Side-chain changes in a minibinder against C. elegans EPAC-1

The starting design was a 100-residue helical minibinder that laid its first, third and fifth helices against Rap guanine nucleotide exchange factor 1 (epac-1) from Caenorhabditis elegans. All structures and binding effects described here were computed, and none was measured in an experiment.

Target sequence: CGYSVMAGKAEKILEYVLETRIDALGDDISELDVFVEDFILTHDAFMPDNTVCNFLKSYYFRTPYRATRDSITDSCTEEVRCKRRVVQFVYVWCSLLRVNFFLNPVTNSFVEELFCHVIDDRKRLGGMEDILTRIGSIR

Starting binder: DPFKLLRKARQYLSEGQHDRALDVLEKALSIDPDDPWVWYFMGWVYRKMGDLEKAAEHFERAVELAPDDELYLKFLARVYEELGRKEEAEKLYERARELE

This is the structural model for those sequences.
Amino acid sequence: CGYSVMAGKAEKILEYVLETRIDALGDDISELDVFVEDFILTHDAFMPDNTVCNFLKSYYFRTPYRATRDSITDSCTEEVRCKRRVVQFVYVWCSLLRVNFFLNPVTNSFVEELFCHVIDDRKRLGGMEDILTRIGSIR
Amino acid sequence: DPFKLLRKARQYLSEGQHDRALDVLEKALSIDPDDPWVWYFMGWVYRKMGDLEKAAEHFERAVELAPDDELYLKFLARVYEELGRKEEAEKLYERARELE
């Protein structure tokens, strides 16, 4: 149905936000970005919170599927980058929604789940320290 | 239920129905007129509509209610820049930076 087509477009928009807008903020994710603001503040009508969280979880656990001979060592870096993008997005998400983010049981549960994943991944992946600090500050 | 009102307002915004979103947000303010988040969100809606003066008014109220909130200071500063009030914007950005 038309709803399935809209869901596919919403996922591509969120992927764009993660890979372009969130990356562009870099370490200074406290800066305002109008595109990220538009998505976060209006997404509920076309991409419900649970759908956003499911996509973010899927993206968080991505492994590089375009690995080449030249990029084998980059696969671990790209895995951590995906995790960083998700945590940075969630940081901005809760910053814009404030208490409304935490009073929503879907998004509140997601932060706790994500925190546990970051702790587990820190045991096997280097470069997770900034990510752990960021997700811990959301709580 | 303010969360239902918030969700309805966001739905109207995604559909381009800014006036209806503002009507719902006014209802949320009738429940809690001192909620700085609702004032800031209404400011954000007015900015999307191009009504920068109304946006500033609502962001100013949010800052009045939460004067040590760096995010609200940044939203107000940005709208002051868009209004050409650059010195006022810079003072607010400096305040926000001091709070980080």

Helix 3 ran through the middle of the interface, with W37 against target L97 and R98, F41 on target L41, and W44 across target E37, D38, L41 and T42. Helix 5 brought L71 and F75 onto target L96, while helix 1 rested F3 on target N100 and L103. Binder K48, D69 and R78 formed salt bridges with target D38, R98 and E37, respectively.

The first mutant, W37Y/F41Y, left predicted binding about the same. Both helix 3 tyrosines kept the packing of the rings they replaced, and the hydrogen bond from position 37 moved from the backbone of target L96 to that of L97. The starting design remained the current lead.

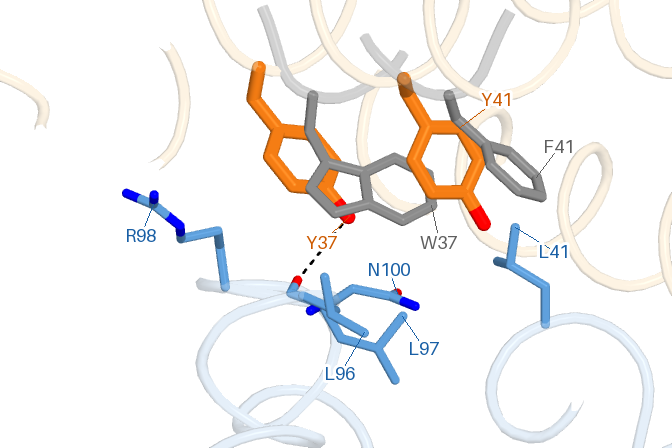
W37Y/F41Y near target L41, L96, L97, R98 and N100, with old side chains in gray, new ones in orange and target residues in blue. Throughout, dashed lines are the polar contacts of just the one model drawn; some don't hold up in repeat predictions, and the text doesn't count them.

R7Q, in helix 1, gave a better predicted binder. The arginine had only grazed target D44, and the glutamine found no lasting partner, so direct contacts did not explain the gain. Nearby, binder R10 traded its hydrogen bonds to the target backbone for a salt bridge with target D49, while L13 and S14 picked up target L41 and A45. This became the current lead.

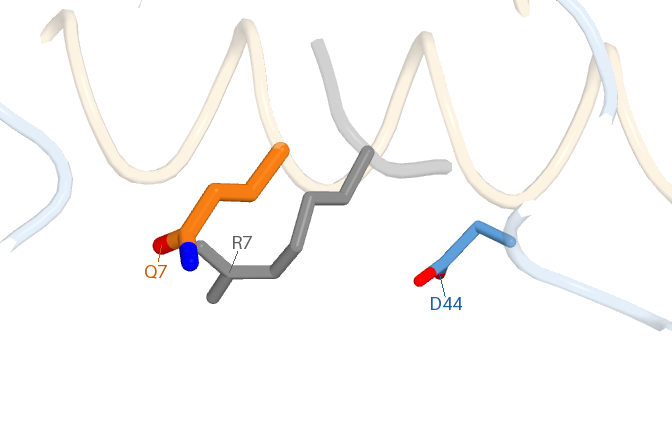
R7Q shown with target D44.

With Q7R/W37Y/L71I, predicted binding was much weaker. The restored arginine merely brushed target N104, and Y37 lacked the tryptophan's contact with target N100 and its hydrogen bond to the L97 backbone. In helix 5, I71 kept target R98 but lost L96. Isoleucine's earlier branch may have fitted poorly, though the three changes could not be separated.

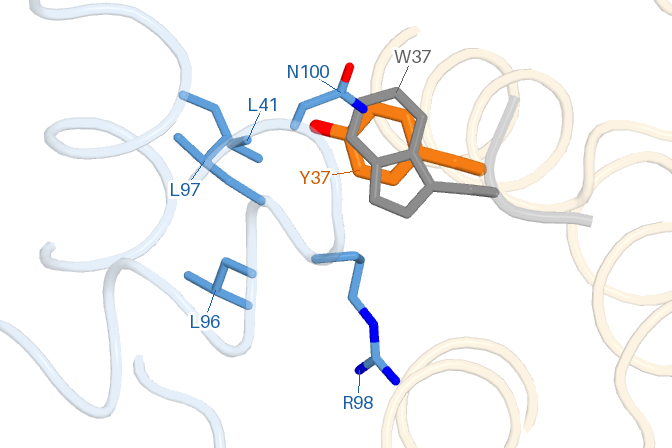
W37Y among target L41, L96, L97, R98 and N100.

Q7R/W37Y/F41I was a far poorer predicted binder than the current lead. R7 had no steady partner and Y37 still lay on target L97 and R98, but I41 lost its hold on target L41, as did binder L13. Since phenylalanine and tyrosine both reached that leucine, the position probably needed the length of a ring.

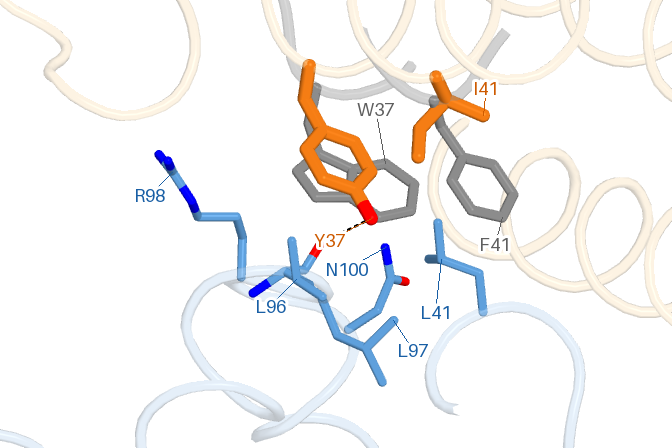
W37Y/F41I with target L41, L96, L97, R98 and N100.

Q7R/W37Y/W44F was also expected to be a much weaker binder. F44 still met target E37 and L41 and added D38, but lost the tryptophan's contact with target L96. Binder R7 took over the salt bridge to target D49, and R10 paired with target D44. Those ion pairs apparently could not offset the smaller rings on helix 3.

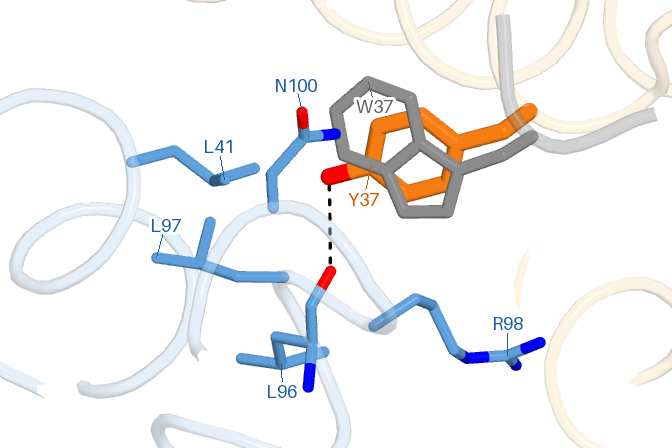
W37Y beside target L96, L97 and R98, with L41 and N100 also drawn.

Predicted binding was slightly stronger for Q7R/W37F. F37 stayed on target L97 and R98 without any hydrogen bond, suggesting that nonpolar packing was enough there. Binder R47 gained a contact with target V34, and R10 lost its bridge to target D49. This mutant became the current lead, differing from the start only by W37F.

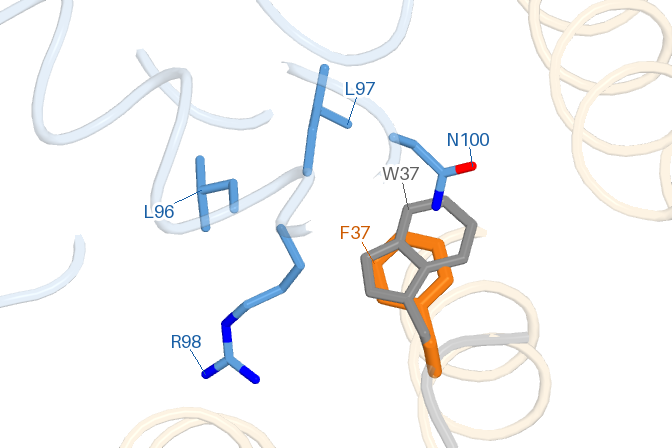
W37F with target L96, L97, R98 and N100.

F37Y/W44Y made a much poorer predicted binder. W44 had spanned target E37, L41, L96 and L97, whereas Y44 covered only L41. The new Y37 and Y44 formed hydrogen bonds to the target's L96 backbone and D38, respectively, while binder Y40 lost its own bond to that backbone. Polar contacts seemed a poor exchange for covering the leucines.

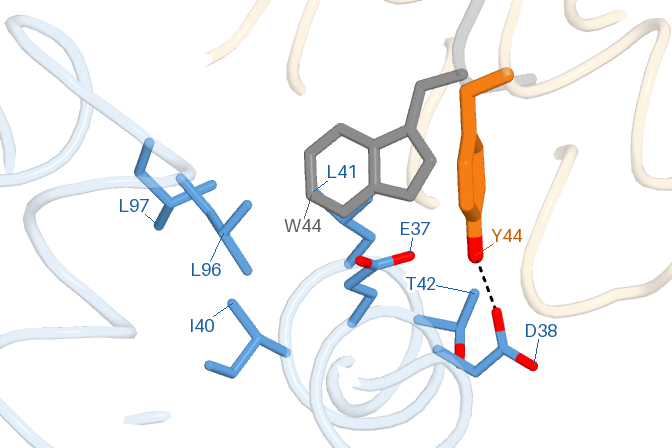
W44Y amid target E37, D38, L41, T42, L96 and L97.

For F37Y/F41L, predicted binding was far weaker. The binder could not be placed reliably on the target, so no contact explanation could be trusted. The result was at least consistent with a preference for a ring at binder position 41.

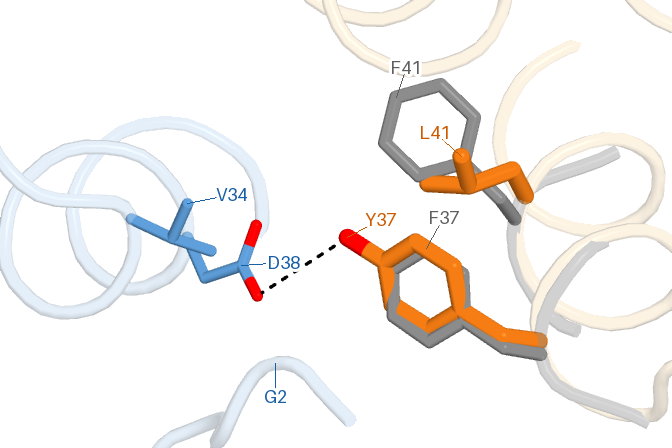
F37Y/F41L, with the old binder overlaid on the new pose and target G2, V34 and D38 drawn.

F37Y/F75M was expected to be a much weaker binder as well. From helix 5, F75 had touched target L32, E37 and L96, but methionine retained only L32. Y37 bonded to the backbone of target L96, while W44 lost its packing on that residue. A flexible chain probably filled the space less well than a flat ring, although the tyrosine may have shared the blame.

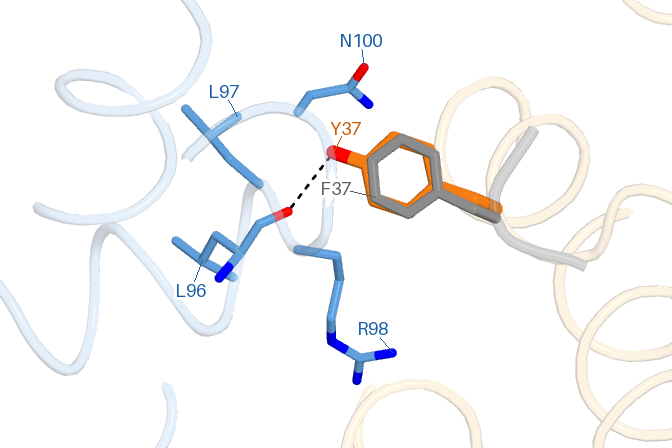
F37Y next to target L96, L97, R98 and N100.

L6W/K48R was a slightly better predicted binder. On helix 1, L6 had hardly reached target N100, whereas the larger tryptophan lay against both L97 and N100. On helix 3, R48 preserved the salt bridge to target D38 but gave up lysine's packing on target L41 and T42. Binder R10 also regained target D49. The added helix 1 packing was a plausible cause, but neither change was tested alone, and both went into the current lead.

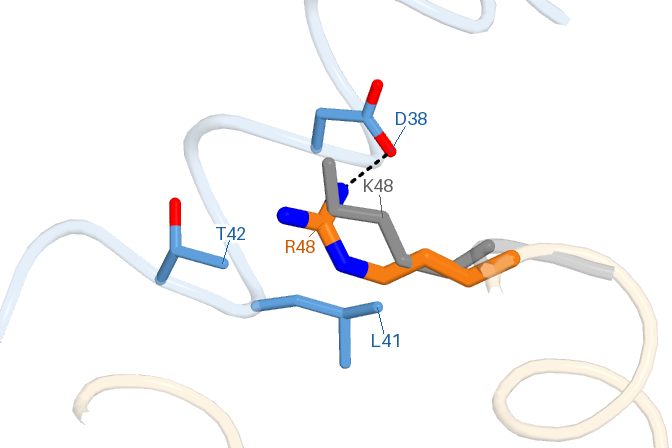
K48R with target D38, L41 and T42.

S14G/E100K made no appreciable difference to predicted binding. Glycine gave up most of serine's helix 1 contact with target T42, D44 and A45. At the binder's C terminus, lysine removed both a likely repulsion from target D28 and a hydrogen bond to target S30, effects that may have cancelled. Neither change was kept.

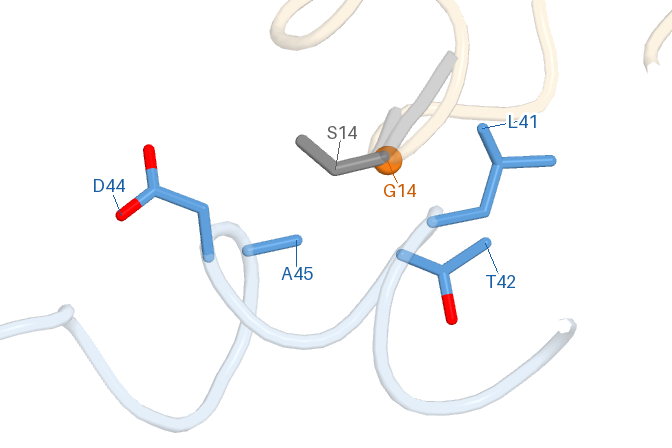
S14G near target L41, T42, D44 and A45.

S14G alone likewise left predicted binding essentially unchanged and was not carried forward. G14 only skimmed target T42 and A45, while binder R10 and R48 gained packing on target D44 and L41. Together, these two mutants suggested that neither S14 nor E100 was essential.

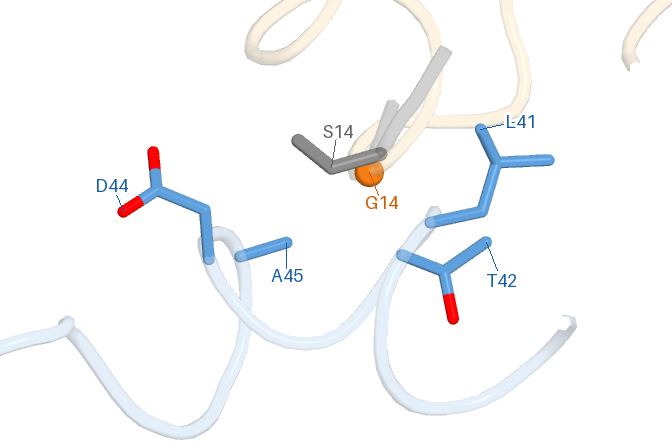
The single change S14G with target L41, T42, D44 and A45.

W6L/F37Y was a poorer predicted binder than the current lead. Leucine surrendered the tryptophan's packing on target L97 and N100. Y37 formed hydrogen bonds to the backbone of target L96 and L97 but also lost N100, and R10 left target D49. Again, added hydrogen bonds did not appear to repay lost packing.

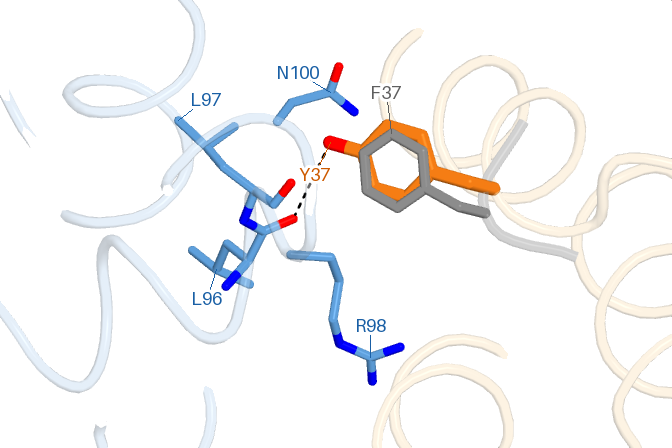
F37Y alongside target L96, L97, R98 and N100.

With W44I, predicted binding was weaker. Isoleucine scarcely reached target E37 and L41 and missed L96 and L97 entirely. Elsewhere, R10 swapped target D49 for backbone hydrogen bonds, and K74 lost its bond to target S30. As a single change, this was the clearest evidence that the broad indole mattered.

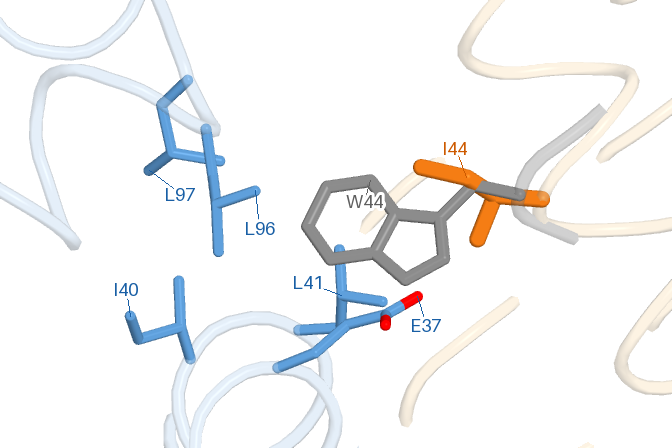
W44I among target E37, I40, L41, L96 and L97.

The best design overall was the starting binder with L6W/W37F/K48R. It was expected to be a much stronger binder than the start, and its interface was modelled with confidence.

Final binder: DPFKLWRKARQYLSEGQHDRALDVLEKALSIDPDDPFVWYFMGWVYRRMGDLEKAAEHFERAVELAPDDELYLKFLARVYEELGRKEEAEKLYERARELE

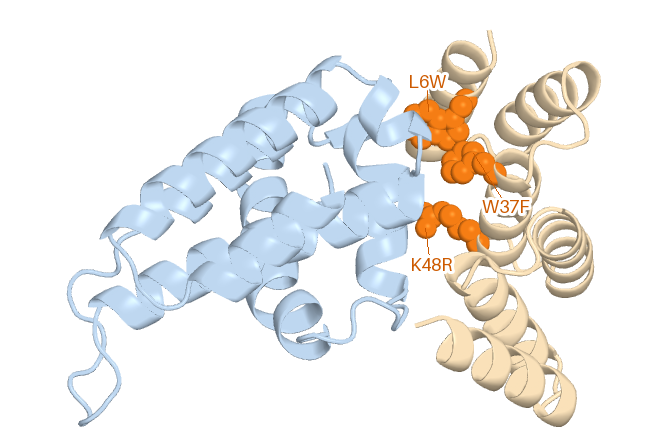
The final complex, with the target in pale blue, the binder in pale orange and the L6W/W37F/K48R side chains as orange spheres.

Overall, the predictions favored broad nonpolar side chains over target L32, L41, L96 and L97. On the binder, that meant tryptophan at 44, phenylalanine at 37 and, judging from combined changes, an aromatic ring at 41, leucine at 71, phenylalanine at 75 and perhaps tryptophan at 6. Around this core, the best design kept F3 on target N100 and L103, Y40 bonded to the target L96 backbone, positive residues at 48 and 78 facing target D38 and E37, and D69 facing target R98. Of those, only position 48 was varied, while binder positions 14 and 100 tolerated change.

The predictions disfavored shrinking W44 or replacing the rings at binder positions 41 and 75 with aliphatic chains. They also gave no reason to choose tyrosine at 37: it was never tested alone and was tolerated alongside F41Y, but no mutant carrying it improved predicted binding, even when it made a hydrogen bond to the target.